The target was F420H(2):quinone oxidoreductase from Stenotrophomonas.

Target sequence: MLRAVAYRSVAVPGIDAPRLERIVHGAQRFNRMAGVTGAMLFDGARFLQYIEGPEDGIEGAIGRIRSSSDHERLHMLGDSVIETRRFPSWDMSCLMQPNTVLDRLFVAPWGSMDRSLDPAGNPVGGLLLLRRLID

Starting minibinder: MASDAVRKRYREVAEILKKHGDGSATIILSARSPDGETLRVKVRSAEELERYAEIFEEKGLIIYGVLFRSGDNPSLTREFIDLWFEWRKAANR

In silico complex, binder last:
Amino acid sequence: MLRAVAYRSVAVPGIDAPRLERIVHGAQRFNRMAGVTGAMLFDGARFLQYIEGPEDGIEGAIGRIRSSSDHERLHMLGDSVIETRRFPSWDMSCLMQPNTVLDRLFVAPWGSMDRSLDPAGNPVGGLLLLRRLID
Amino acid sequence: MASDAVRKRYREVAEILKKHGDGSATIILSARSPDGETLRVKVRSAEELERYAEIFEEKGLIIYGVLFRSGDNPSLTREFIDLWFEWRKAANR
């Protein structure tokens, strides 16, 4: 059984390139061991993360994320069971984007993370937007 | 101006790929034209990136985002993070 979680947070002031590199590598190391895949977006002030994996791996990742001193004001965007991974080859992607990209992702719906959407008829969910950035 | 920024950015990416790329890492670049047209390209080398140079220049596409897998090539990762922070400083002027 796979679980997917998306959350947003506010980066602490002063995140620079060496600090961001350490954040990304730390997440990669944990995720690789925990069977977690996903992506991290950063706009210079805010994070968005999408993670997917086995329940115990996701619980461990969430615990690590909640205890991190790199950010604050953690807010869950979505949390659901999924049937298949969306980013199976990405133990942690680092996606650096302008704030307008994160703004759009923050307001998108994240509730139906396991459903494919008809491009012609349905509102674009946060997961689909994220996949378009990566795929 | 805009064409100078177009060439500057893809050449900065190309130089990082020449210096640190080993062909095993895939880099996804997000680029945008002044009229809002967007393009994403996947490249593993400076040579692959150069294949897009004409399109970037014709459409005025300025690279604004980089995606990579953090563990594939640490030197490449660090250089792209540094470059993005420089781009961010320029955008805040």
């Amino acid at each position: 059984m796979l679980r997917a979680v998306a959350y947003r947070s506010v980066a602490v002031p002063g995140i620079d390139a060496p600090r961001l590199e350490r954040i990304v590598h730390g997440a990669q190391r944990f995720n690789r061991m925990a069977g977690v895949t996903g992506a991290m977006l950063f706009d210079g002030a805010r994070f968005l993360q999408y993670i997917e994996g086995p329940e115990d791996g996701i619980e461990g990742a969430i615990g690590r994320i909640r205890s991190s001193s790199d950010h604050e004001r953690l807010h869950m965007l979505g949390d659901s069971v999924i049937e298949t991974r969306r980013f199976p080859s990405w133990d942690m992607s680092c996606l650096m984007q302008p704030n307008t990209v994160l703004d759009r992702l923050f307001v998108a719906p994240w509730g139906s993370m396991d459903r494919s959407l008809d491009p012609a008829g349905n509102p674009v969910g946060g997961l689909l937007l994220l996949r378009r950035l990566i795929d | 101006m805009a064409s100078d920024a177009v060439r500057k950015r893809y050449r900065e990416v190309a130089e990082i790929l020449k210096k640190h790329g080993d062909g095993s890492a895939t880099i996804i670049l997000s680029a945008r034209s002044p009229d809002g047209e967007t393009l994403r390209v996947k490249v593993r080398s400076a040579e692959e990136l150069e294949r897009y140079a004409e399109i970037f220049e014709e459409k005025g596409l300025i690279i604004y985002g980089v995606l990579f897998r953090s563990g594939d090539n640490p030197s490449l990762t660090r250089e792209f993070i540094d470059l993005w922070f420089e781009w961010r400083k320029a955008a805040n002027r």

Every structure and binding outcome here was predicted by modelling, and none was measured.

The first candidate carried two mutations in the binder, Phe68Arg in the third strand and Arg78Gln in the third helix. Phe68 had lain against the target's Cys94 and Met96, pairing backbones with Cys94, while Arg78 had touched Pro18 and formed a salt bridge with Glu21. The candidate ranked worse than the start. Arg68 made only a backbone hydrogen bond to the target's Ser93, and Gln78 met Glu21 without a charge to offer. Either loss could have been responsible.

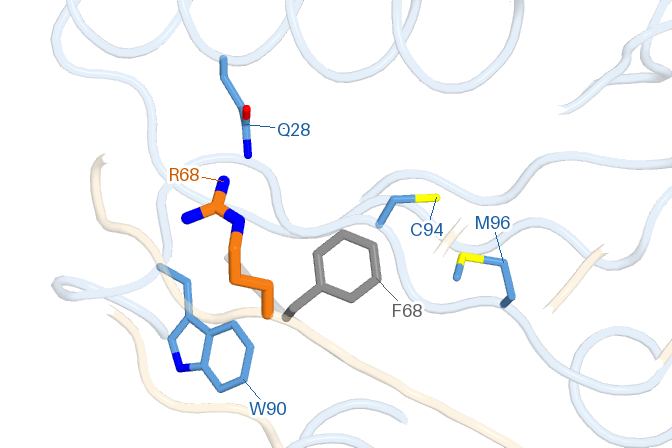
Phe68Arg, with the old side chain in gray, the new in orange, and target residues Gln28, Trp90, Cys94 and Met96 in blue. The close-ups each come from a single predicted structure, whose polar contacts are dashed; the text goes by what most predictions agree on, which may be fewer bonds.

Arg78Tyr and Ile81Gln came next, both in the third helix. Arg78 held that salt bridge, and Ile81 nestled among the target's Ala17, Leu20, Glu21 and Met96. This pair was predicted to bind far worse, and the binder could not be placed reliably. Removing a charge pair while putting a polar amide into a mostly greasy patch was plausibly too costly.

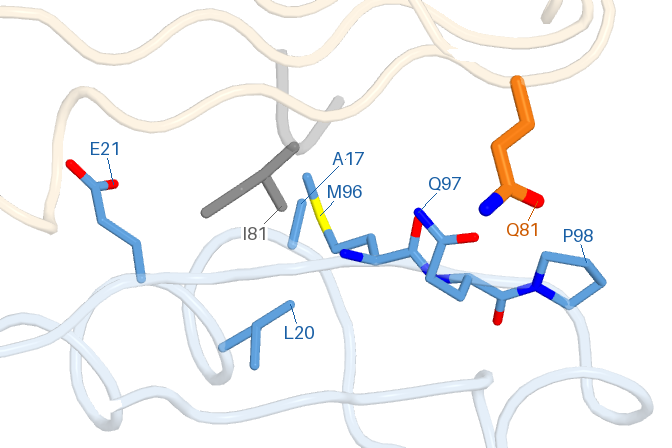
Ile81Gln, overlaid on the earlier pose, near target Ala17, Leu20, Glu21 and Met96.

Tyr64Glu changed a third-strand residue that had rested on the target's Pro98. It ranked far better and became the best design so far. Glu64 touched Met96 and Thr100, paired backbones with Gln97, and hydrogen-bonded to the backbone of Val101. A carboxylate can accept bonds from exposed backbone amides, which may explain why it suited this spot. Neighboring contacts rearranged too, and the binder's Lys42 gained a bond to the backbone of the target's Leu133.

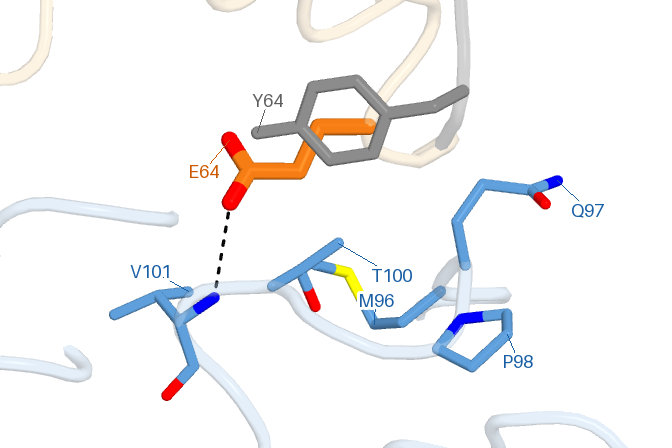
Tyr64Glu beside target residues Met96 through Val101.

The next candidate combined Glu64Tyr, at the residue making those bonds, with Asp72Gln, at a loop position without a lasting target contact. It was predicted to bind worse than the best design so far. The binder shifted, Tyr64 returned to the target's Pro98, and Gln72 found no steady partner. The reversal at 64 was the likelier cause.

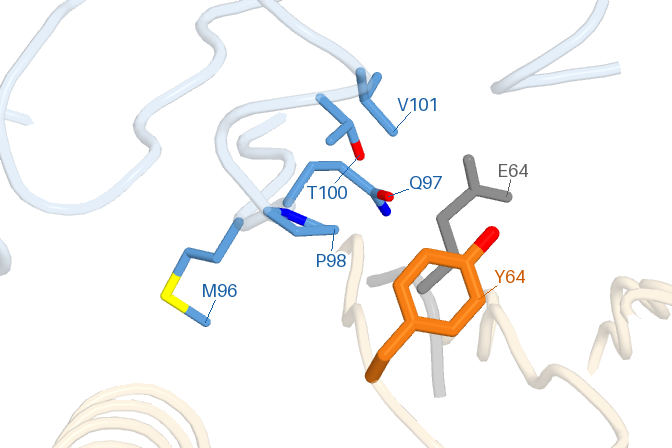
Glu64Tyr beside target residues Met96 through Val101.

Arg69Met altered a third-strand residue touching the target's Met92. With it came Trp84Met in the third helix, where the tryptophan covered Leu95, Met96 and Gln97 and hydrogen-bonded to the Met96 backbone. Together they were expected to hurt greatly. In a shifted pose, Met69 met the target's Trp90 and Leu95, and Met84 met Phe42 and Met96. Methionine lacks tryptophan's broad ring and hydrogen-bond donor, which may have contributed.

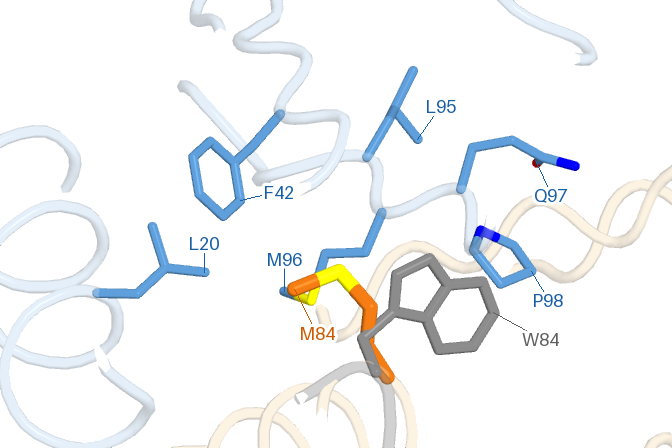
Trp84Met near target Leu20, Phe42 and Leu95 through Pro98.

Leu67Asn replaced a third-strand leucine lying against the target's Met92, Cys94 and Ile134. The candidate ranked far worse. The binder moved, and Asn67 only grazed Met96 and Gln97. A small polar amide was probably a poor substitute among those nonpolar side chains.

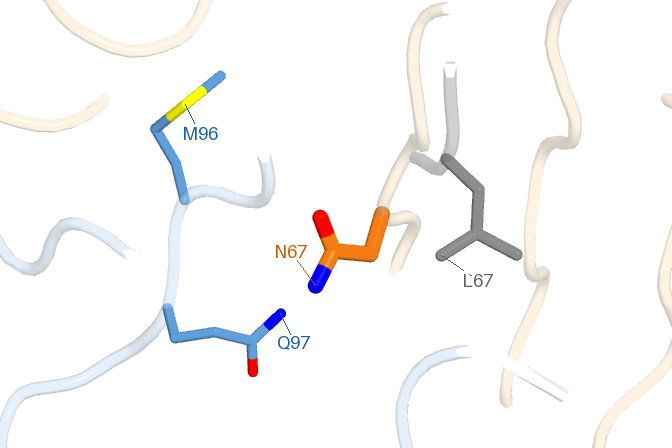
Leu67Asn, with the old binder overlaid on the new pose, near target Met96 and Gln97.

Glu64Leu and Phe68Thr both fell in the third strand. Glu64 had been bonded to the target's Gln97 and Val101, while Phe68 now touched Ser93 and Leu95 and paired backbones with Ser93. Predicted binding was far worse. The pose changed, leaving Leu64 on Pro98 and Thr68 scarcely reaching Ser93 and Cys94. Leucine, like tyrosine, failed to reproduce glutamate's bonds, though the threonine may have shared the blame.

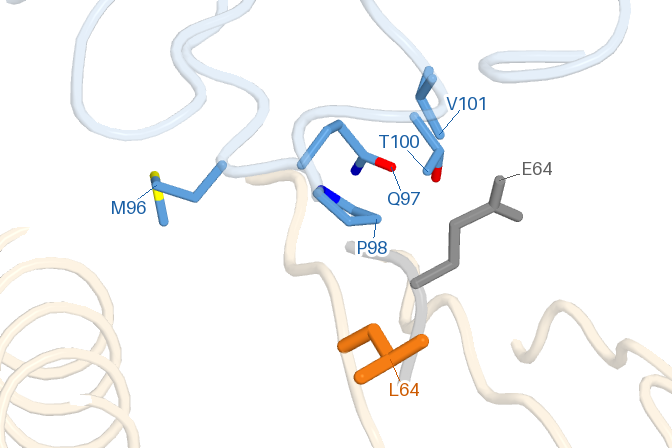
Glu64Leu beside target residues Met96 through Val101.

Then came Phe68Leu, at the residue paired with the target's Ser93, and Ser70Val, in the following loop, where serine only brushed Val24, Gln28 and Ser93. This candidate was predicted to bind better and became the best design so far. Val70 settled against the target's Val24 and His25, while Leu68 made only light contact with Met92 and Ser93. The binder's Arg69 gained a hydrogen bond to Ser89, though Glu64 lost its bond to Val101. Valine's added nonpolar contact was a plausible benefit, but neither mutation was tested alone.

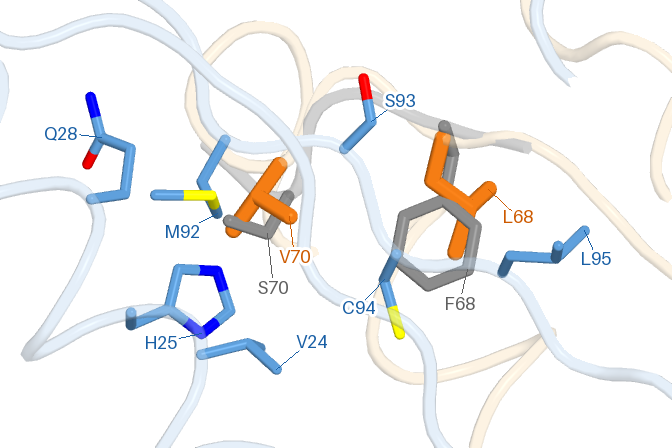
Ser70Val and Phe68Leu among target Val24, His25, Gln28 and Met92 through Leu95.

Val66Leu, in the third strand, was joined by Gly71Glu in the loop. The valine had skimmed the target's Cys94 and Leu95, and the glycine Gln28 and Asp91. The pair ranked far worse. Leu66 remained marginal, Glu71 found no steady partner, and the binder's Lys42 lost its bonds to the backbone of the target's Arg132 and Leu133. Either larger side chain might have disturbed the fit.

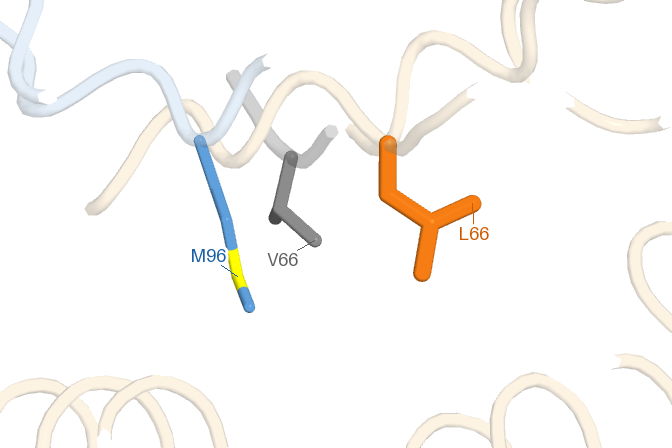
Val66Leu near target Met96.

Phe80Leu changed a third-helix residue with no lasting target contact. It was expected to hurt considerably. Leu80 just reached the target's Met96, and the binder's Lys42 lost the same bonds. Perhaps the ring had supported the binder's own fold, although the contacts could not establish that.

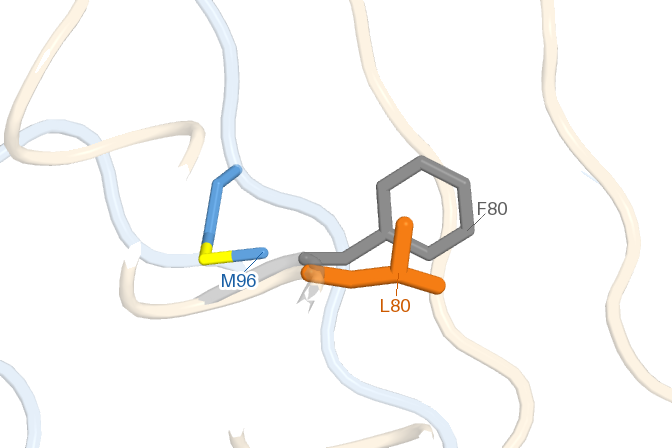
Phe80Leu near target Met96.

Arg69Glu replaced the strand residue bonded to the target's Ser89, and Phe85Tyr a third-helix ring surrounded by Ile15, Asp16, Ala17, Leu20 and Phe42. The candidate was predicted to bind far worse. Glu69 leaned on the target's Trp90 instead. Tyr85 hydrogen-bonded to the Ile15 backbone but lost Leu20 and Phe42. The hydroxyl may have drawn the ring out of its hydrophobic niche, and reversing the charge at 69 may also have mattered.

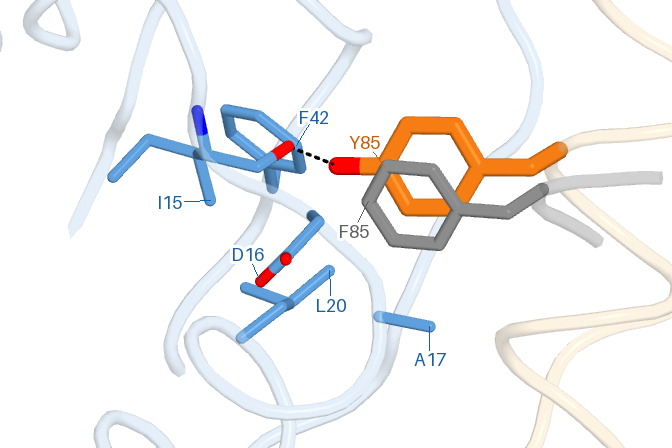
Phe85Tyr among target Ile15, Asp16, Ala17, Leu20 and Phe42.

Arg40Lys, in the second strand, accompanied Val66Leu. Arg40 had rested against the target's Leu133, and Val66 lightly against Cys94 and Leu95. This combination ranked far worse. Lys40 turned to the target's Asp135 and bonded to its backbone, while Leu66 grazed Met96 and Gln97. The binder's Ile28 and Lys42 also lost Leu133, suggesting a looser hold on the target's tail.

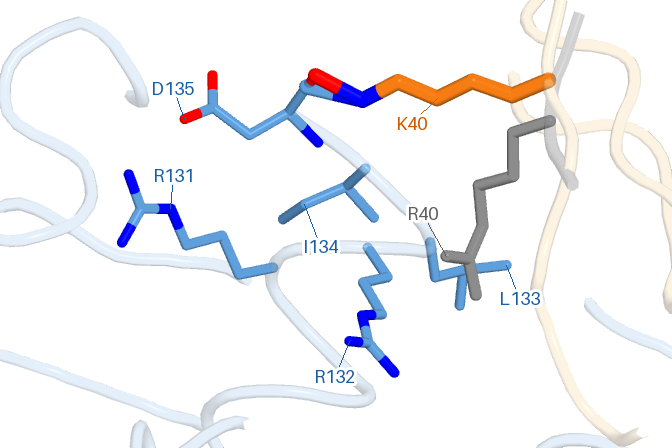
Arg40Lys, with the old binder overlaid on the new pose, beside target Arg131 through Asp135.

Arg78Pro and Arg88His changed the third helix. Arg78 formed the salt bridge with the target's Glu21, while Arg88 bonded to the Asp43 backbone and touched Gly44. They were expected to hurt severely, and no dependable pose emerged. Proline removes the charge and can distort a helix, while histidine lacks arginine's reach, so both were plausible causes.

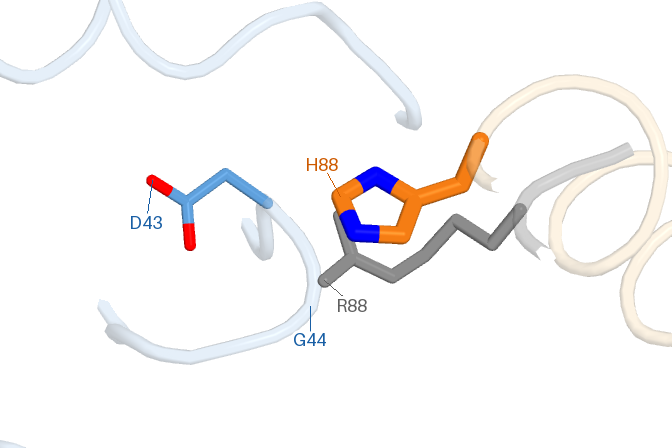
Arg88His, overlaid on the earlier pose, near target Asp43 and Gly44.

Val66Leu was also tried alone, replacing the valine that skimmed the target's Cys94 and Leu95. It ranked far worse. Leucine made the same faint contacts, but the binder's Lys42 lost its bonds to Arg132 and Leu133, and Arg69 its bond to Ser89. Valine's branched shape favors strands and may have kept this one seated. This mutation could therefore have accounted for both earlier results that included it.

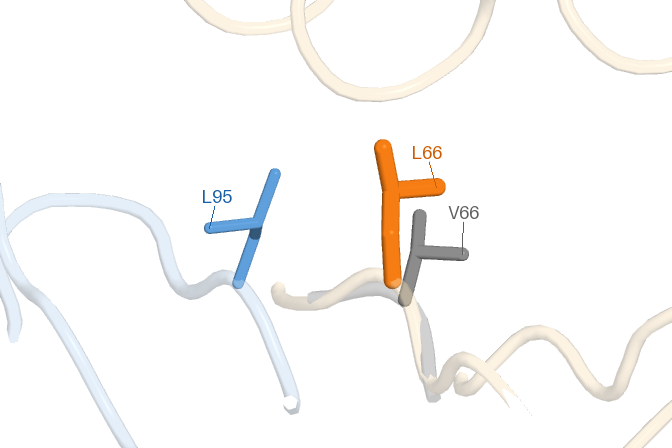
Val66Leu near target Leu95.

Leu39His changed a second-strand residue that had no steady contact with the target. Binding was predicted to be far worse. His39 found no partner either, yet the binder's Ile28 and Lys42 let go of the target's Leu133. The effect was presumably indirect, perhaps through the binder's internal packing.

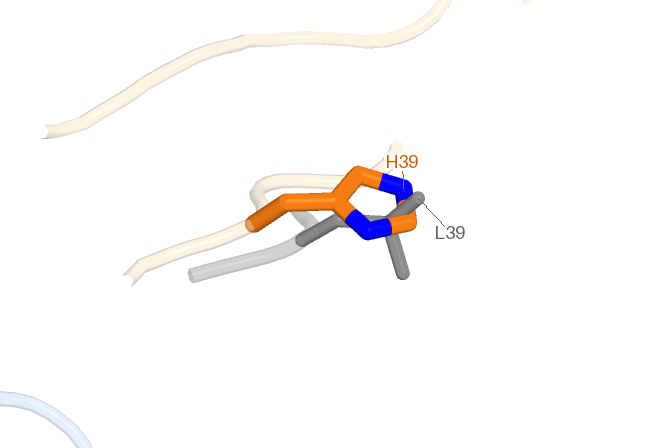
Leu39His, with the old binder overlaid on the new pose and no target residue close enough to draw.

Ile28Leu, in the first strand, came with Pro74Ser in the third helix. Ile28 had touched the target's Leu133, and Pro74 its His25. The candidate ranked worse. Leu28 moved to Ile134, while Ser74 only brushed Glu21 and His25. The weakened contact with His25 might have contributed, but the two effects could not be separated.

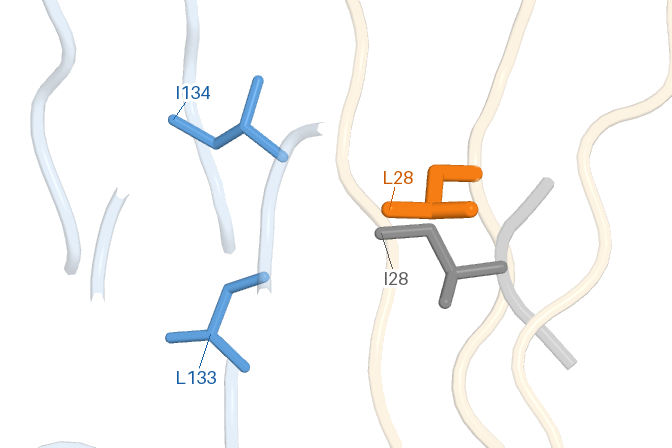
Ile28Leu, with the old binder overlaid on the new pose, beside target Leu133 and Ile134.

The best design overall carried Tyr64Glu, Phe68Leu and Ser70Val. It ranked far better than the start, and its interface was predicted with confidence.

Final sequence: MASDAVRKRYREVAEILKKHGDGSATIILSARSPDGETLRVKVRSAEELERYAEIFEEKGLIIEGVLLRVGDNPSLTREFIDLWFEWRKAANR

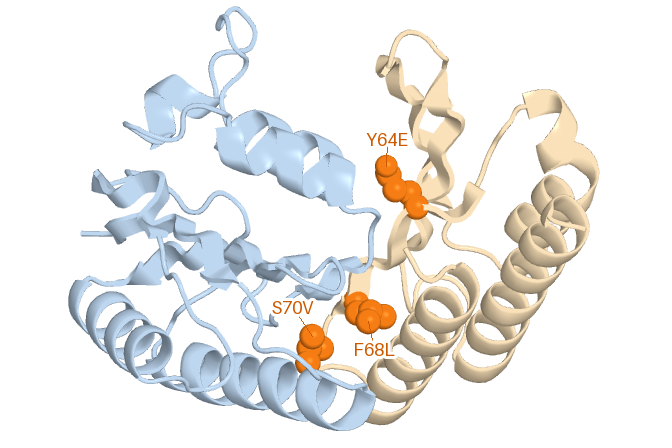
The final complex, with the target pale blue, the binder pale orange and the changed side chains as orange spheres.

For this target, the predictions favored a binder helix with hydrophobic side chains flanked by arginines. Ile81 and Phe85 covered the target's patch around Ala17 and Leu20, Trp84 covered Met96, Arg78 paired with Glu21, and Arg88 reached the Asp43 backbone. Nearby, nonpolar Val70 and Pro74 met the target's His25. Most of these positions were changed only in pairs, so their individual worth remained uncertain.

On the binder's strands, the predictions favored glutamate at 64, the clearest gain, along with compact valine at 66 and hydrophobic leucine at 67. Ile28, Arg40 and Lys42 held the target's tail around Leu133, a grip that loosened in many poorer candidates. The predictions argued against polar replacements in the greasy patches, giving up the salt bridge, lengthening Val66, and treating Leu39 or Phe80 as free to change because they lacked steady target contacts.